# Fitting a helical minibinder to acyl carrier protein

The surface covered by this binder is a largely helical patch of an acyl carrier protein from the Terrabacteria group. Leucines, alanines and a phenylalanine supply its nonpolar part, accompanied by several acidic residues and a lysine.

The target sequence is: MDKKQIVFDKIKEIIIQELGVKPEKVLLNAALADDFGADSLDALELFNQIESEFLVSISDEAATKMKDVSDLVDYVLEHVNAKYFG

The 66-residue binder starts as: NEIIDELYRIAFEIKREFEEAIERLAEEAEEGDEEREREIKELEEEFWDFMLLALRAIRRLEEAMQ

Predicted complex (target, then binder):
Amino acid sequence: MDKKQIVFDKIKEIIIQELGVKPEKVLLNAALADDFGADSLDALELFNQIESEFLVSISDEAATKMKDVSDLVDYVLEHVNAKYFG
Amino acid sequence: NEIIDELYRIAFEIKREFEEAIERLAEEAEEGDEEREREIKELEEEFWDFMLLALRAIRRLEEAMQ
């Protein structure tokens, strides 16, 4: 099973839940602010949910670099414990 | 918590004032002024980062007070 696809699918689910975005709009290159209209409170909550789901910590430095969906997916892939995948 | 509530209120007031200032800058810009449009975009990005970090700090403070 493709780990990137697994992480993307879960992050997409979280984005839909938190932001109310249509599923077809959640693309890897979609920008949180420009394409989803997320403000900084939306981003705070989104990042909190990602940390909780994947049991990762997002530093302040990392948080300011997370601008599109691929940034989120790449960060999780780099930091998640391999046990997440079974 | 009264302190945490006040910190959030202040943060959102700052956000409102920033948005009003940006709106005025955008209204003053002429059509096709690409440099002004870029400057506004950069200001918005800087402010988005500032607000995110401020809200994260308030959240951490809230958790520490629990």

All structures and binding effects described here are computed predictions; none has been measured. Each variant is compared with the parent sequence, the best design so far, and its replacements are kept only if it scores above that parent.

## The contact face of helix 2

The first variant, K41H with R56T, scores far below the parent sequence. In the parent, binder Lys41 forms a salt bridge with target Asp34. Binder Arg56 lies against target Leu44 and Ala63, pairs with Asp60 and hydrogen-bonds to the Ile58 backbone. The variant has no reliable modelled placement, plausibly because both new residues give up reach and positive charge.

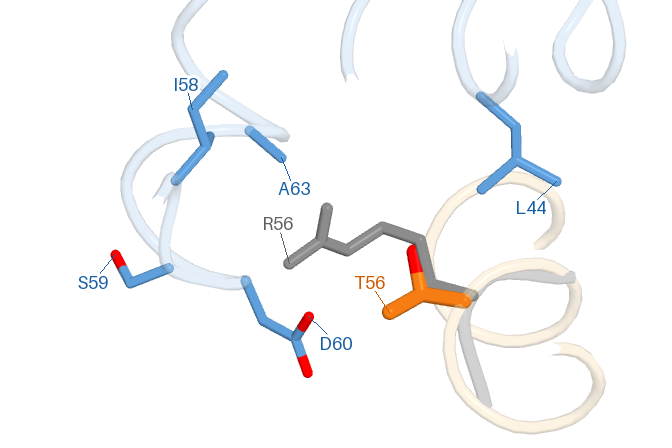
R56T is overlaid on the parent's pose beside target Leu44, Ile58, Asp60 and Ala63, with the old side chain gray, the new one orange and target residues blue. These views use one predicted model apiece and draw its polar contacts as dashes; a bond that most other predictions lack is treated as absent in the text.

L52F with L53K is predicted to be very harmful. Binder Leu52 sits among target Ala43, Leu44, Phe47 and Ala63, while binder Leu53 rests on target Asp60 and Thr64. No dependable complex emerges afterward, and either the added bulk or the added charge could be responsible.

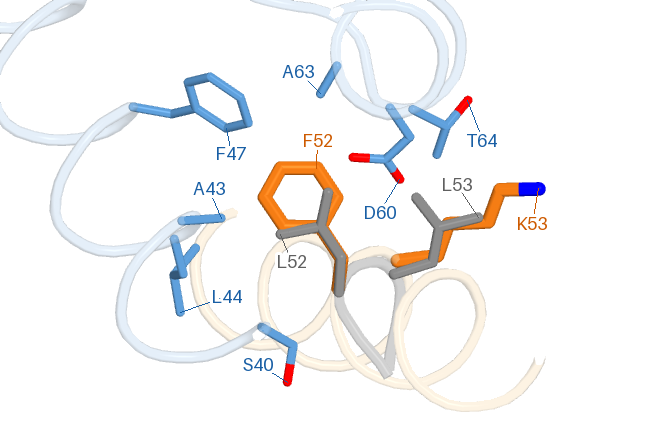
L52F and L53K are shown with target Ala43, Leu44, Phe47, Asp60, Ala63 and Thr64.

L53A alone scores far below the parent sequence. Alanine's methyl group probably cannot cover target Asp60 and Thr64 as leucine does, and the binder's position becomes uncertain. Even polar residues have carbon atoms that offer useful packing surface.

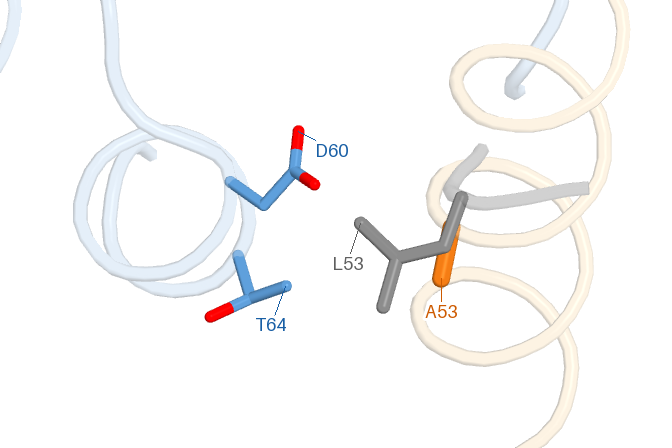
L53A appears beside target Asp60 and Thr64.

Combining K41H and L52I is predicted to be strongly harmful. Histidine may fail to sustain the salt bridge to target Asp34, while isoleucine, which branches nearer the backbone than leucine, may fit poorly by target Ala43 and Leu44. No convincing placement is found, and the two effects cannot be separated.

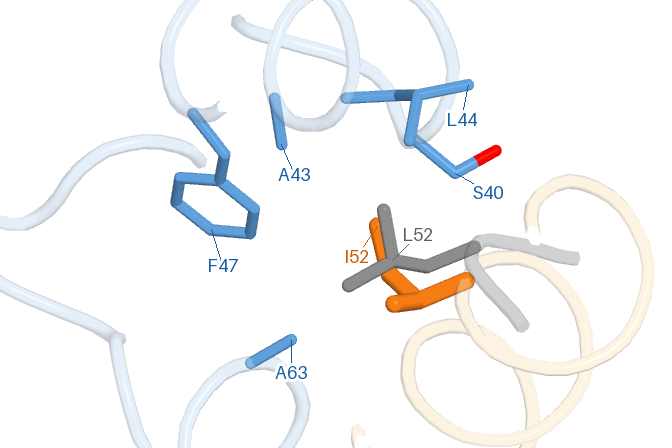
L52I is shown among target Ala43, Leu44, Phe47 and Ala63.

The variant carrying D49L and R56H scores far below its parent. Binder Asp49 normally touches target Thr64 and pairs with target Lys67. Leucine cannot make that salt bridge, and histidine is unlikely to span all of arginine's partners, which may explain why the model settles on no clear arrangement.

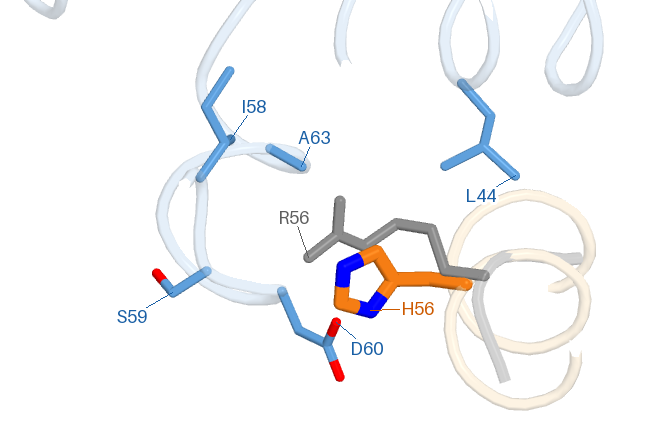
R56H is drawn with target Leu44, Ile58, Asp60 and Ala63.

Together, L52F, L55I and R60A are predicted to be harmful. In the parent, binder Leu52 occupies the nonpolar patch, Leu55 contacts target Ser40 and Leu41, and binder Arg60 pairs with target Asp60. The variant docks differently: its Phe52 meets target Phe54, Leu55, Asn81, Lys83 and Tyr84, its Ile55 meets the target's own Leu55, and its Ala60 has no lasting partner. These contacts say little about fit at the original site.

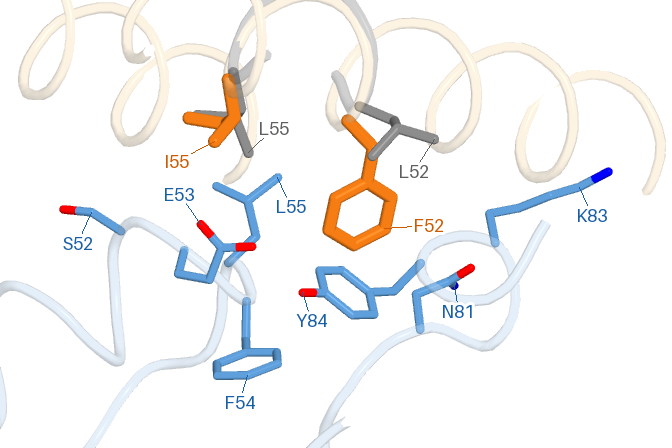
L52F and L55I are shown near target Phe54, Leu55, Asn81, Lys83 and Tyr84, with the old binder overlaid on the new pose.

## Binder position 48 and the preceding turns

W48F scores far above the parent sequence and is carried forward. Both rings lie against target Asp39, Ser40 and Ala43. Tryptophan's hydrogen bond to the target Ala38 backbone disappears, and a backbone hydrogen bond links binder Phe48 to target Ser40. The smaller ring may let the helix seat more comfortably, so losing a hydrogen bond need not be a net cost.

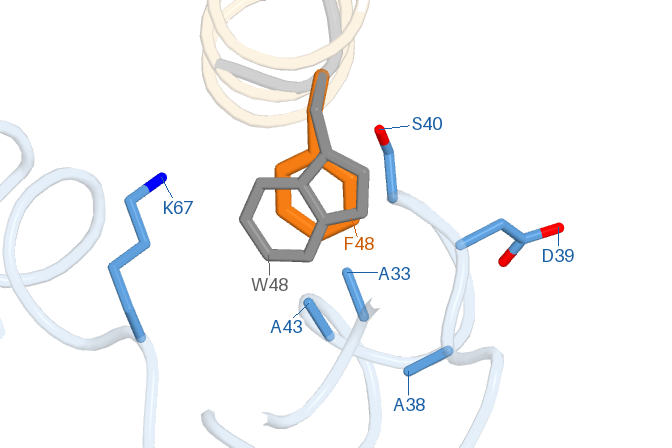
W48F is shown with target Ala33, Ala38, Asp39, Ser40 and Ala43.

E42R with E45D is predicted to be helpful, and both replacements join the parent sequence. Neither binder position holds a steady contact with the target before or after, although binder Phe48 now also reaches target Ala33. A less negative binder may suit this acidic surface, but direct contacts do not explain the gain.

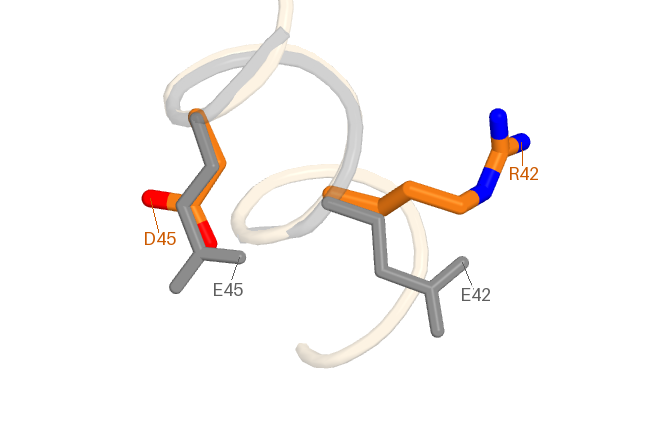
E45D and E42R are shown on the binder, with no target residue near enough to draw.

## Around target Asp39, Ser40 and Lys67

The combination of K15Y, D49G and R56N scores far below the new parent. It removes binder Lys15, which contacts target Asp39 from helix 1, along with side chains that pair with target Lys67 and Asp60. Glycine also tends to loosen helices. Any of these could account for the lack of a reliable complex.

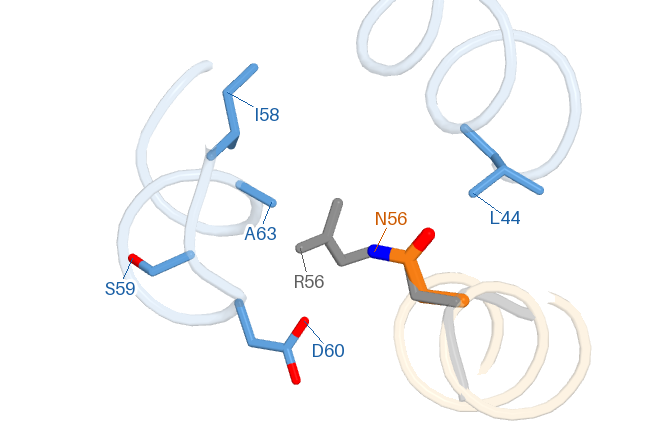
R56N is overlaid on the parent's pose near target Leu44, Ile58, Asp60 and Ala63.

K41E with L55V is predicted to be very harmful. Glutamate puts a negative charge where lysine pairs with target Asp34. Valine is shorter than the leucine that lies on target Ser40 and Leu41, and less suited to a helix. Repulsion and poorer packing are both plausible, though the variant cannot be placed with confidence.

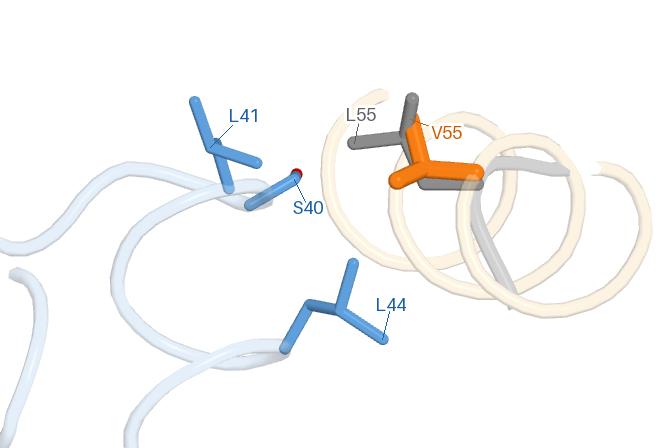
L55V is overlaid on the parent's pose beside target Ser40, Leu41 and Leu44.

On its own, L55M scores below the parent sequence. Methionine keeps leucine's contacts with target Ser40 and Leu41, but the backbone hydrogen bond between binder Phe48 and target Ser40 is lost. The shape of one side chain thus seems to influence seating two helical turns away.

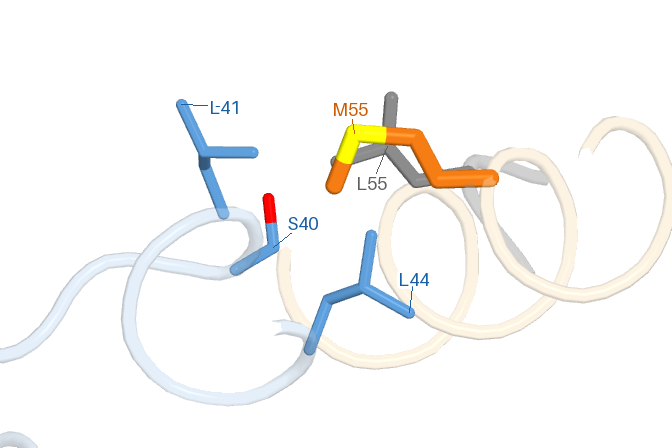
L55M appears with target Ser40, Leu41 and Leu44.

Introducing K15Q, R36G and D49P is predicted to be strongly harmful. Binder Gln15 only grazes target Asp39 and Ser40, and binder position 36 stays out of steady contact. Proline still touches target Thr64 but forfeits the salt bridge to Lys67. Both proline and glycine may also destabilize helix 2.

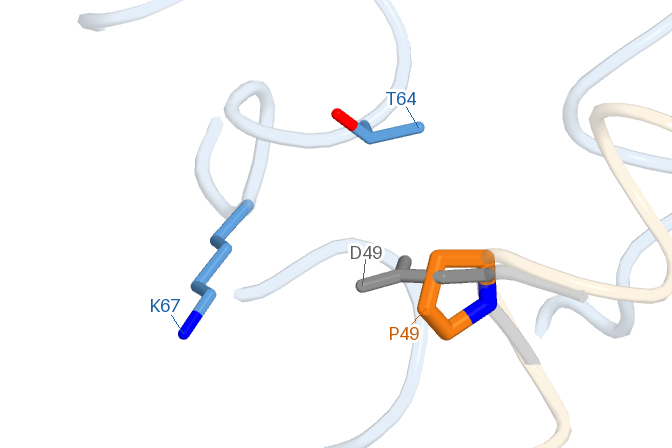
D49P is shown beside target Thr64 and Lys67.

K15L with D49A scores far below the parent sequence. Binder Leu15 loses contact with target Asp39, binder Ala49 keeps target Thr64 without the Lys67 salt bridge, and binder Phe48 no longer rests on target Ala33. Both new residues favor helices, so lost interactions are a likelier cause here than a disrupted fold.

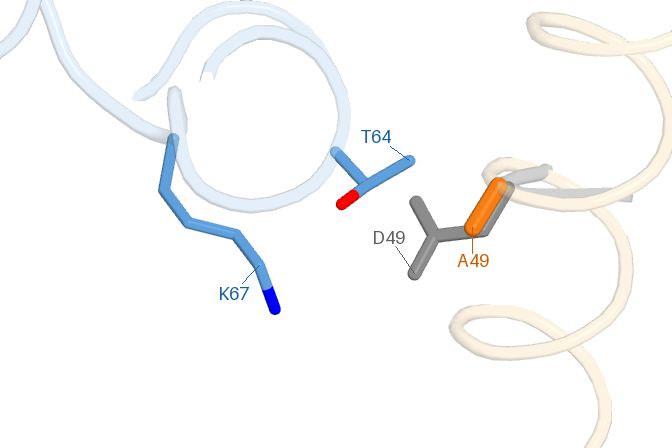
D49A is drawn next to target Thr64 and Lys67.

The variant with M51N, E63N and M65L scores above the parent sequence and takes its place. Binder Met51 only brushes target Ser40, whereas Asn51 packs against it, and a compact polar amide may suit that serine better. Binder positions 63 and 65 have no persistent target contact in either form, but the gain cannot be assigned to one replacement.

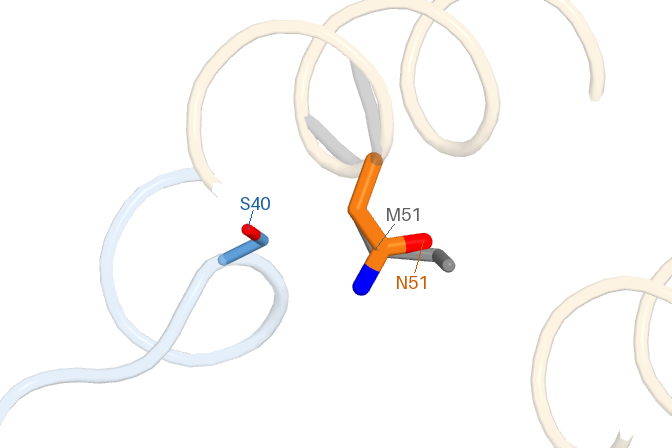
M51N is shown with target Ser40.

## Along helix 2 toward target Asp60 and Thr64

L53Y is predicted to be harmful. Tyrosine retains the contact with target Asp60 but loses Thr64, and binder Asp49 also stops packing on that threonine. Taken with the alanine variant, this suggests that the site prefers leucine's intermediate size and shape.

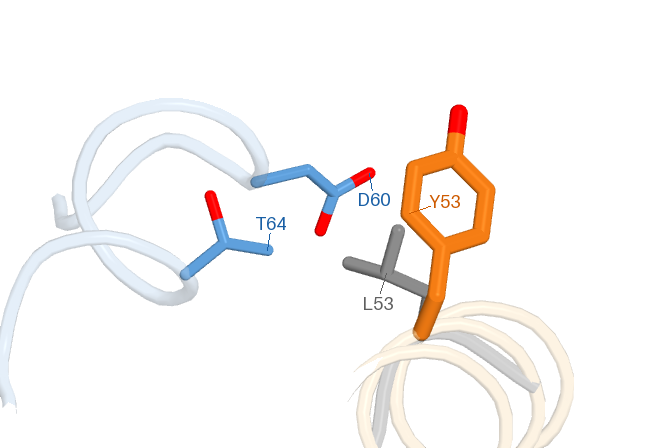
L53Y appears beside target Asp60 and Thr64.

With D49Q and R59L, the binder scores far below its parent. Glutamine touches target Thr64 but has no charge to pair with Lys67. Binder Arg59 forms a salt bridge with target Glu45 in this parent, whereas leucine merely skims target Leu44 and Asn48. Binder Phe48 also loses target Ala33, though the missing charge pairs may matter more.

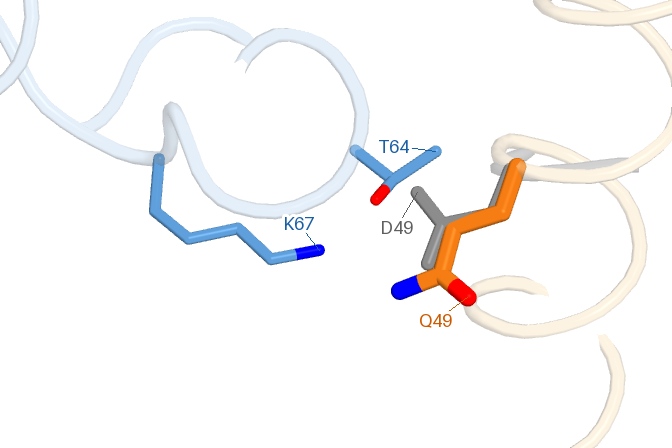
D49Q is shown near target Thr64 and Lys67.

L53N with R56V is predicted to be very harmful. Asparagine offers less nonpolar surface to target Asp60 and Thr64, and valine can reproduce neither arginine's salt bridge to target Asp60 nor its hydrogen bond to Ile58. No trustworthy placement remains.

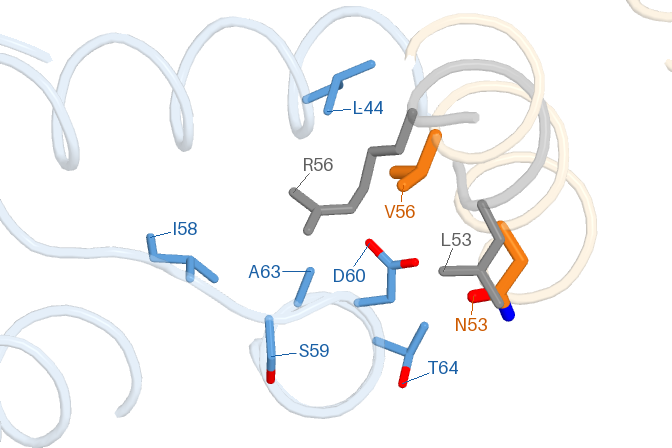
R56V and L53N are drawn with target Leu44, Ile58, Asp60, Ala63 and Thr64.

The pair F48S and R56D scores far below the parent sequence. The binder adopts a different pose in which neither new residue steadily touches the target. Serine lacks the ring that covers target Ala33, Asp39, Ser40 and Ala43, and aspartate would probably repel target Asp60 in the old arrangement.

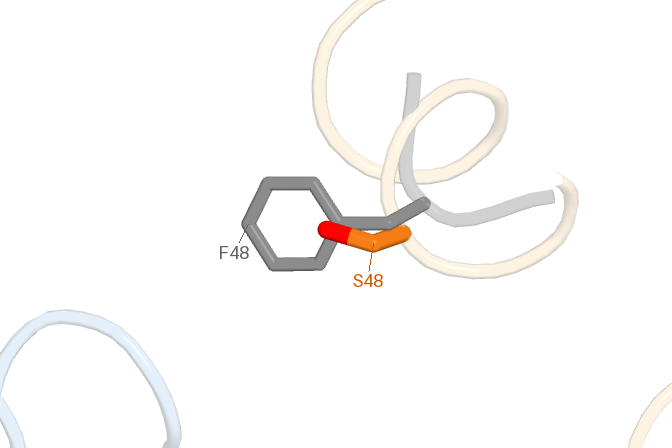
F48S is shown with the old binder overlaid on the new pose and no target residue near enough to draw.

## The interface as a whole

The best design carries E42R, E45D, W48F, M51N, E63N and M65L. It scores far above the starting design, and its interface is predicted with confidence.

Its sequence is: NEIIDELYRIAFEIKREFEEAIERLAEEAEEGDEEREREIKRLEDEFFDFNLLALRAIRRLENALQ

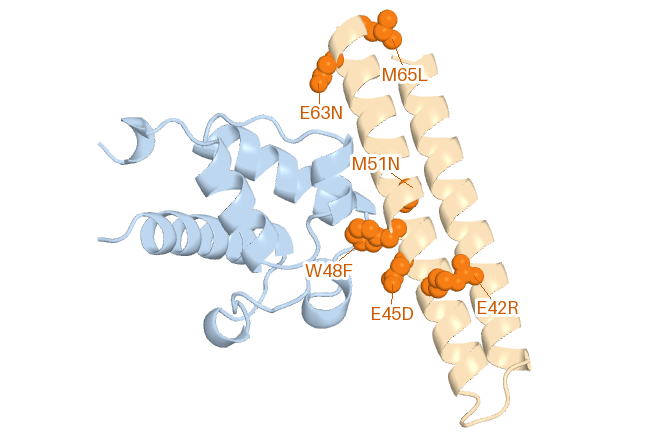
The final complex shows the target in pale blue and the binder in pale orange, with side chains that differ from the start as orange spheres.

The predictions favor a nonpolar stripe along binder helix 2, with phenylalanine at 48 and leucines at 52, 53 and 55. Single replacements support the choices at 48, 53 and 55, while the case for Leu52 rests on its contacts and on combined changes. Asn51, beside target Ser40, belongs to a favorable combination.

Around this stripe, the predictions favor complementary charges. Binder Lys15, Lys41 and Arg59 pair with target Asp39, Asp34 and Glu45, respectively, and binder Asp49 pairs with target Lys67. Binder Arg56 and Arg60 both engage target Asp60, with Arg56 adding packing and a hydrogen bond to the target backbone. Every variant that replaces one of these residues scores below its parent, although none changes one alone.

The changes to avoid, by these predictions, are shrinking, enlarging or reshaping the leucines, removing or reversing the paired charges, and probably placing glycine or proline within helix 2.